# Editing a minibinder against a bacterial dinitrogenase iron-molybdenum cofactor biosynthesis domain-containing protein

Target sequence: MRCRRVRASISPRVPRNVSFTRTTYLAIQTASRTTARPLAGDFVVVTEKNRSPRINHVSWGRLEVEGRAEPYKDAKLFPGGSREWNWRETGTNHVPGIQQADVQELLDHGAKIIVLSRGMKECLKVPPETLEFLKKRQIEAHVLPTAEAAQLYNRLAETESVGGLFHTTC

Starting binder, 69 residues: PPPDIDAMSDEELRELARNLMRERPRGSFNELMEWVFEKYKDDFTDDQLEKLFSVAIDLEDEYKALVAQ

Here is the predicted structure of the unmutated complex.
Amino acid sequence: MRCRRVRASISPRVPRNVSFTRTTYLAIQTASRTTARPLAGDFVVVTEKNRSPRINHVSWGRLEVEGRAEPYKDAKLFPGGSREWNWRETGTNHVPGIQQADVQELLDHGAKIIVLSRGMKECLKVPPETLEFLKKRQIEAHVLPTAEAAQLYNRLAETESVGGLFHTTC
Amino acid sequence: PPPDIDAMSDEELRELARNLMRERPRGSFNELMEWVFEKYKDDFTDDQLEKLFSVAIDLEDEYKALVAQ
Repeated sequence: MRCRRVRASISPRVPRNVSFTRTTYLAIQTASRTTARPLAGDFVVVTEKNRSPRINHVSWGRLEVEGRAEPYKDAKLFPGGSREWNWRETGTNHVPGIQQADVQELLDHGAKIIVLSRGMKECLKVPPETLEFLKKRQIEAHVLPTAEAAQLYNRLAETESVGGLFHTTC
Repeated sequence: PPPDIDAMSDEELRELARNLMRERPRGSFNELMEWVFEKYKDDFTDDQLEKLFSVAIDLEDEYKALVAQ
């Protein structure tokens, strides 16, 4: 069907006037999202439409996400919302890494593109089995260190149904 | 010898984190976390480091107060 090809395919669209520097990019995106809201404090942007929430800040142990008052250490982000990524729910460890079960909730919320962060020091692995699972479902996947993952995720969130797993320590 | 993270209670882990903060009471919290990683990356597994980072994150405000004095 021709409409589905308009999903911007595999490649992200041309980003807006956002710099690709890790720090500057995140700060600019935060300000832009805030000013785009119709009424200050009247909306939780996530509850009003099934849009992927933006990352407002990332640093060691801290991920601040649009619509959430408290920062995360580990987070699942998906179209319509975010929540704590609790590694005990699936039995995830740094090795062998991110499991199929960890990404399933993102898909259940309609993510068509998945960004997987490897931690600040890339200690978190992504097993080939997890990447094959996504490939079989024709889900575009990106595996990056956490700061770069946050930058790409925010760029994709402008136009795409993107999900992500964010681990903000090692 | 490095501390035995897996034998520690939560309170013992928090005290270890406080001792590390007192050993290096300057710089940003980000810089502290980097220093802790470099100090122990060869001694602890990544999952053991994660336990230490989790308690240290809870103590960020204590660290900032320590640095400010």

The site on the target includes the loop residues W60, G61, K73, N93, H94, K121, C123, T169 and C170. The binder meets it with N30, M33, E34 and F37 from its second helix and D46, D47, E50, F53 and I57 from its third.

None of these binders has been made or tested; all structures and binding effects are predictions. Each step edits the best binder so far, called the reference, which stays in place unless a variant beats it.

Step 1. Binder E34 packs against and hydrogen-bonds to target W60, and forms a salt bridge with target K121. Tighter or looser binding after E34F? Much looser, by prediction. Phenylalanine still lies against both residues but can make neither polar bond, which suggests that nonpolar contact alone is not enough here.

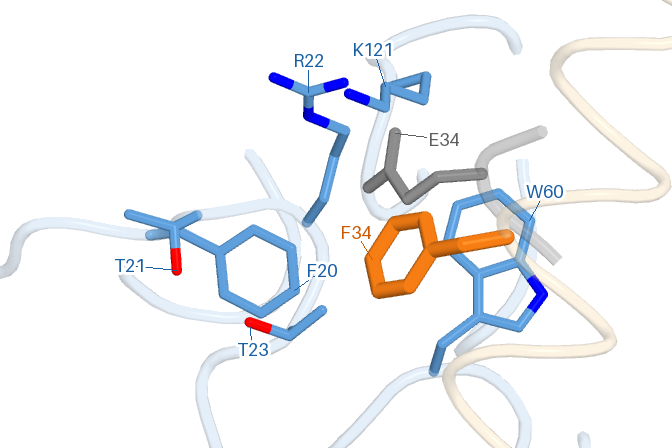
E34F beside target W60 and K121, with the old side chain gray, the new one orange and target residues blue. Dashes in these pictures mark polar contacts in a single prediction; some don't hold up in repeat predictions, and the text doesn't count them.

Step 2. Binder E60, in the third helix, only grazes target R62. Is E60R likely to hurt the interaction? No, it is predicted to help, and this variant becomes the reference. The arginine hydrogen-bonds to the backbone of target W60. That bond presumably outweighs both the like charge of nearby R62 and the lost packing of binder F37 on W60.

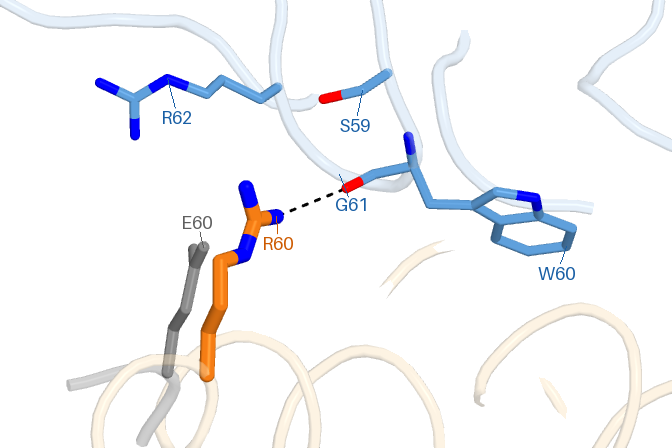
E60R with target S59, W60, G61 and R62.

Step 3. Binder D47 rests on target N93 and hydrogen-bonds to both the backbone and the side chain of target H94. Say whether D47H raises binding. It doesn't; predicted binding drops. Histidine finds no lasting contact. Binder E50 gains hydrogen bonds to target H94, H167 and C170, but these apparently cannot replace the aspartate's hold on the loop.

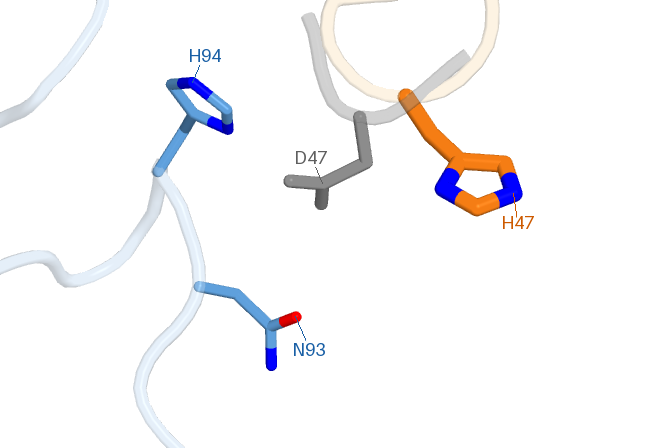
D47H with target N93 and H94.

Step 4. Next to D47 and its bonds to target H94, binder E50 packs on H94, forms a salt bridge with target K73 and hydrogen-bonds to target T169. How does D47L+E50L stack up against the reference? Far behind it in predicted binding. No reliable bound arrangement emerges. Leucine side chains can make none of those polar bonds, though this step cannot divide the loss between the edits.

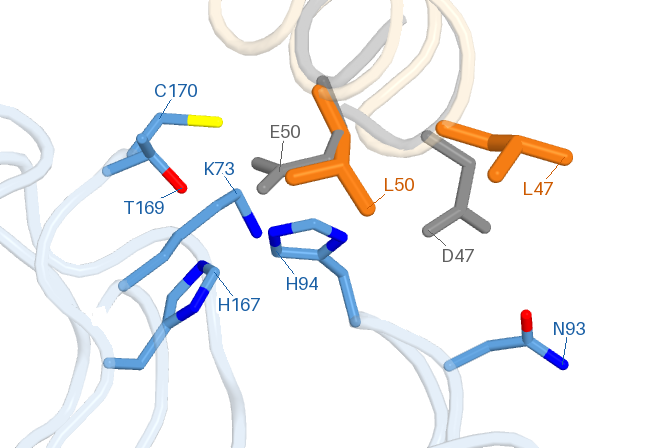
D47L+E50L laid onto the reference pose, with target K73, N93, H94 and T169.

Step 5. Binder N30 sits against target W60 and hydrogen-bonds to its backbone. What happens to affinity when N30W is introduced? Predicted affinity falls. Tryptophan spreads over target S59, W60 and M120, but the backbone bond is gone and binder E34 loses its hold on W60. The added bulk seems to cost more than it brings.

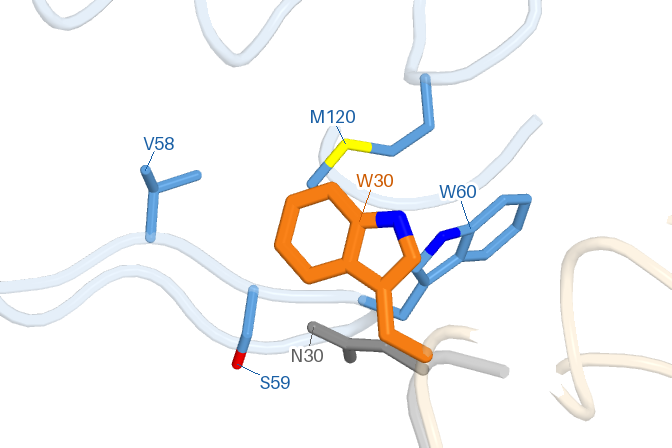
N30W with target S59, W60 and M120.

Step 6. Binder D47 contacts target N93 and hydrogen-bonds to target H94. Tighter or looser binding after D47S? Looser, as modelled. Serine keeps no stable contact, and binder E50 picks up the same bonds as in step 3. Since both a smaller and a larger polar residue fall short, aspartate's particular reach and charge probably matter.

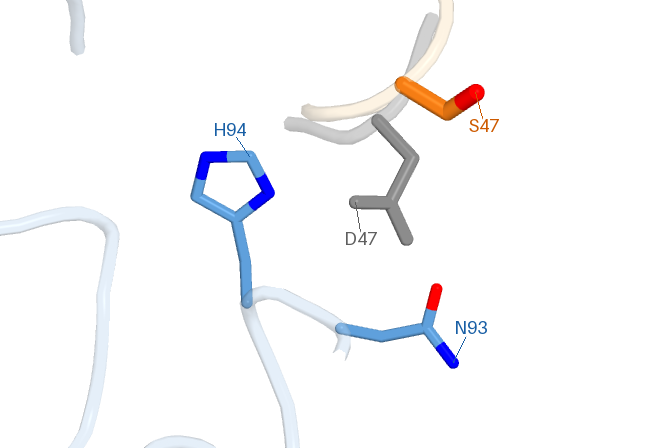
D47S with target N93 and H94.

Step 7. Binder E50 bonds to target K73 and T169 and packs on target H94. Is E50L alone likely to hurt the interaction? Yes, the predicted loss is large, and the binder has no dependable placement. This edit is damaging even with D47 intact, probably because it puts a hydrocarbon among charged and polar groups.

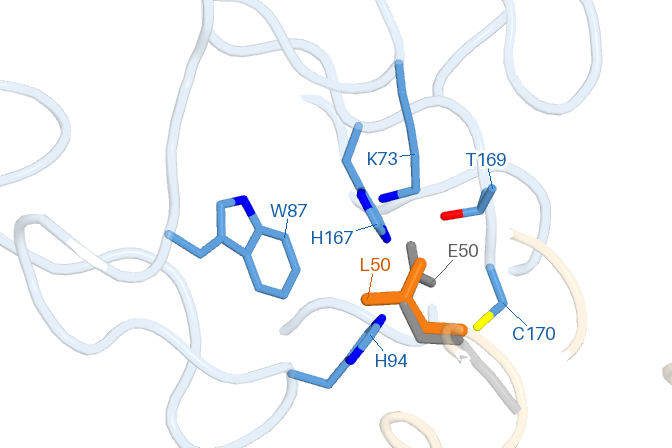
E50L laid onto the reference pose, with target K73, H94, H167 and T169.

Step 8. Binder E50 pairs with the positive target K73 but also lies near the negative target D74. Say whether E50K raises binding. It doesn't; it sharply lowers predicted binding. The complex is too uncertain to read contacts from. A plausible cause is that lysine turns the attraction to K73 into repulsion.

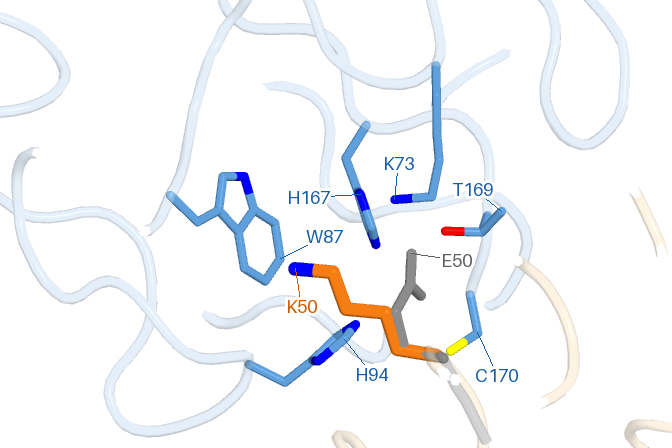
E50K laid onto the reference pose, with target K73, W87, H94 and T169.

Step 9. Binder N30 packs on target W60 and bonds to its backbone. How does N30F compare with the reference? It is predicted to be far behind. The ring touches W60 without a hydrogen bond, the binder shifts, and binder E34 and F53 lose their packing on target W60 and T169, respectively. Together with step 5, this suggests that the position suits a small polar group.

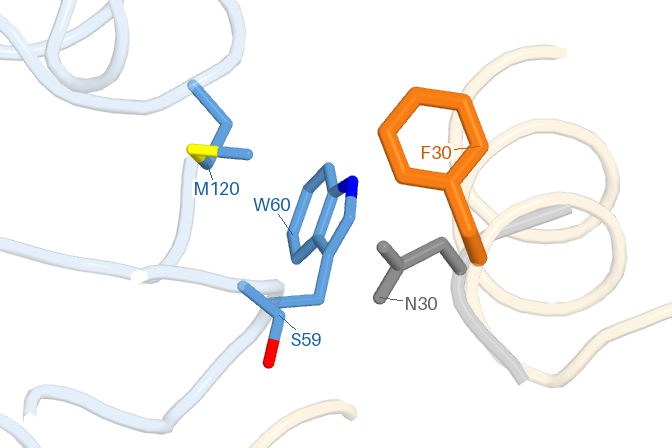
N30F with target S59, W60 and M120.

Step 10. Binder D46 packs on target H94 and C123. What happens to affinity with D46S? Computed affinity rises, and the variant becomes the reference, carrying E60R+D46S. Serine touches the same residues, so the contacts do not explain the gain. Removing a charge that had no salt-bridge partner on the target may help.

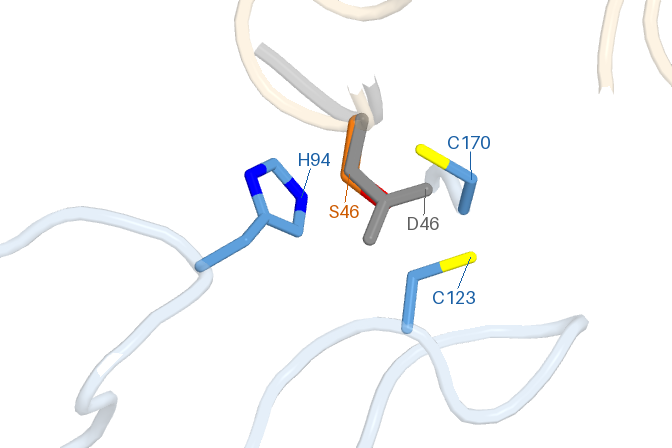
D46S with target H94, C123 and C170.

Step 11. Binder E34 bonds to target W60 and K121, while binder D47 bonds to target H94. Tighter or looser binding after E34N+D47N? The prediction is much looser. N34 keeps a hydrogen bond to W60 but only packs on K121, and N47 scarcely reaches H94. Neutral amides seem poor substitutes for these acids, though neither edit is tested alone.

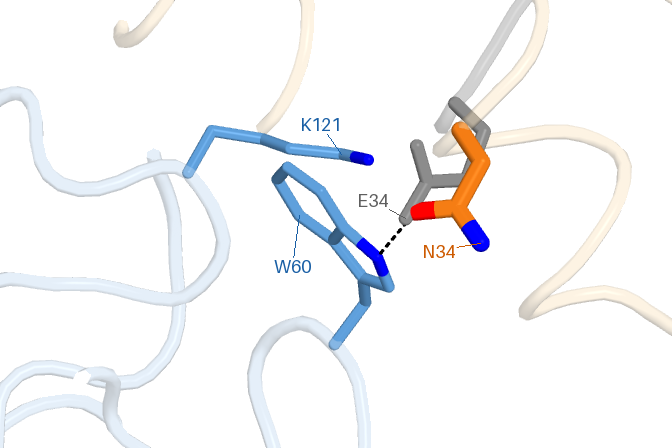
E34N with target W60 and K121.

Step 12. Binder F29 only brushes target W60, and binder I57 packs on target G61 and K73. Is F29L+I57A likely to hurt the interaction? Yes, predicted binding weakens. L29 remains marginal, while A57 leaves K73 and hardly meets G61, although binder S54 now touches K73. Lost packing at 57 is a plausible cause, but an effect of F29L cannot be excluded.

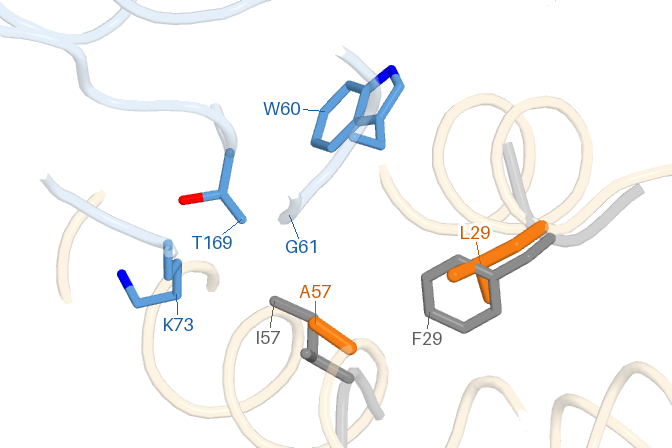
F29L+I57A with target W60, G61, K73 and T169.

Step 13. Binder I57 lies against target G61 and K73. Say whether I57W raises binding. It doesn't; modelled binding is lower. Tryptophan packs on target Y72, K73 and E84 and hydrogen-bonds to E84, but the binder moves and its E34 loses the bonds to target W60 and K121. The large ring seems to gain local contacts at the expense of the second helix's fit.

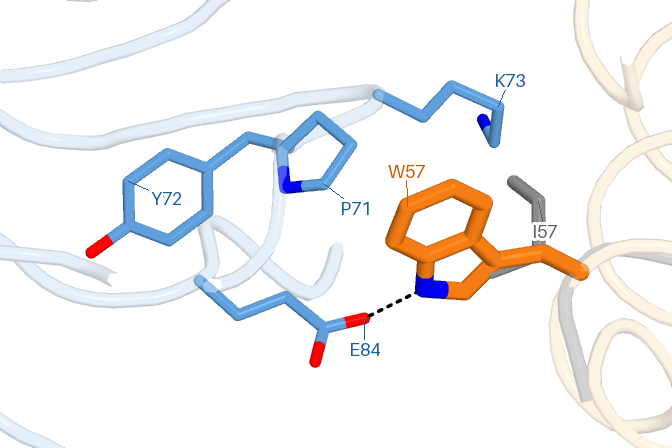
I57W with target Y72, K73 and E84, the old binder laid onto the new pose.

Step 14. Binder E34 bonds to target W60 and K121, and binder F53 packs on target W60, T169 and C170. How does E34D+F53R stack up against the reference? Far behind in the prediction, with no trustworthy bound pose. The shorter acid may miss its partners, or arginine may be unsuited to a largely nonpolar contact; the step does not separate the two.

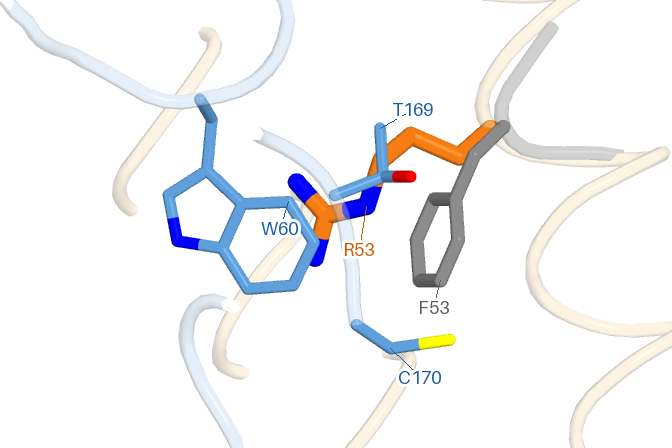
F53R laid onto the reference pose, with target W60, T169 and C170.

Step 15. Binder E50 bonds to target K73 and T169, close to target D74. What happens to affinity when E50R is introduced? It is expected to fall. Arginine forms a salt bridge with D74 and packs on target W87, H94 and H167, while binder S54 and D58 take up bonds to K73. These contacts may explain why the loss is milder than with lysine, but they apparently do not make up for the acid.

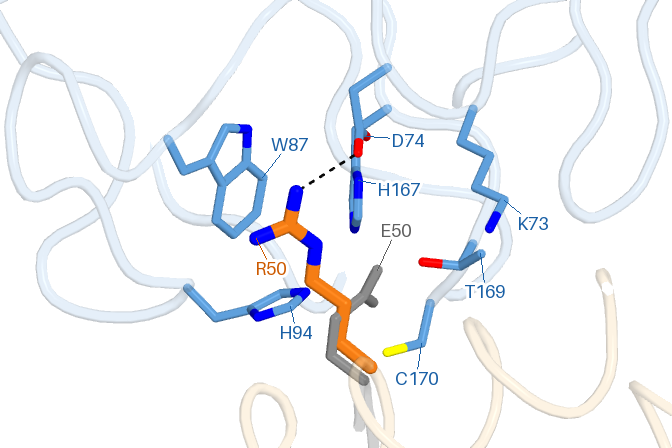
E50R with target K73, D74, W87, H94 and H167.

Step 16. Binder D47 hydrogen-bonds to target H94, and binder E50 bonds to target K73 and T169. Tighter or looser binding after D47S+E50Q? Much looser, as computed. S47 makes only a glancing contact with H94; Q50 keeps the T169 bond but loses the salt bridge. D47S alone cost less against an earlier reference, which hints that the charge at 50 matters too.

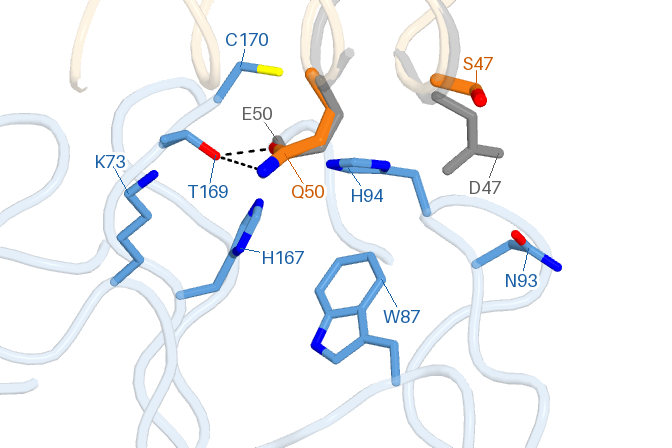
D47S+E50Q with target K73, N93, H94 and T169.

Step 17. Binder N30 bonds to the backbone of target W60, and binder E50 bonds to target K73 and T169. Is N30D+E50D likely to hurt the interaction? No, it is predicted to help, and both edits are kept. Each aspartate preserves its predecessor's contacts, so these do not explain the gain, and neither edit can be credited alone.

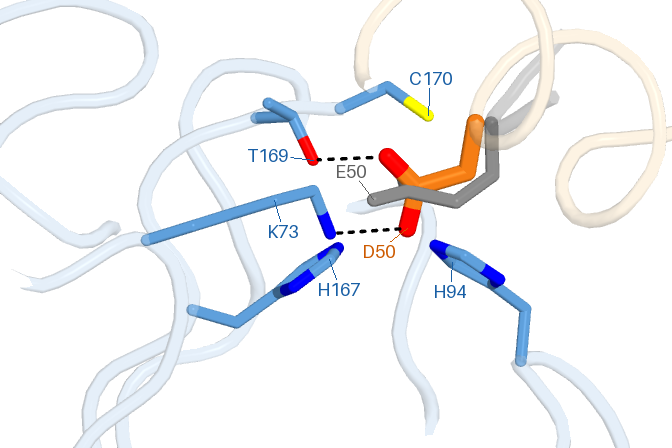
E50D with target K73, H94, H167 and T169.

The best design overall carries N30D+D46S+E50D+E60R. It is predicted to bind far better than the starting binder, with a confidently modelled interface.

Final binder: PPPDIDAMSDEELRELARNLMRERPRGSFDELMEWVFEKYKDDFTSDQLDKLFSVAIDLRDEYKALVAQ

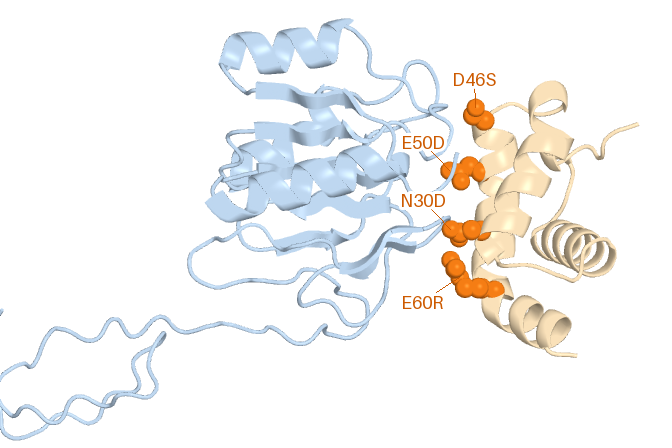
The final complex, with the target pale blue, the binder pale orange and the side chains that differ from the start as orange spheres.

The predictions favor a binder that combines well-placed acids with nonpolar packing. The acids are glutamate at binder position 34 for target W60 and K121, aspartate at 47 for target H94, and aspartate or glutamate at 50 for target K73 and T169. The backbone of target W60 is best met by a small hydrogen-bonding residue at 30, aspartate or asparagine, and by arginine at 60, which in the final design also bonds to the backbone of target G61. Serine is preferred over aspartate at 46.

Binder M33, F37, F53 and I57 supply the packing against target W60, G61, K73, K121, C123, T169 and C170. The evidence here is thinner, since M33 and F37 are never edited and F53 changes only in a pair.

The predictions argue against aromatic rings at 30 or 34, tryptophan at 57, replacing the aspartate at 47, and leucine or a positive charge at 50. On this target, extra contacts from a bigger side chain tend not to repay the loss of an existing polar bond.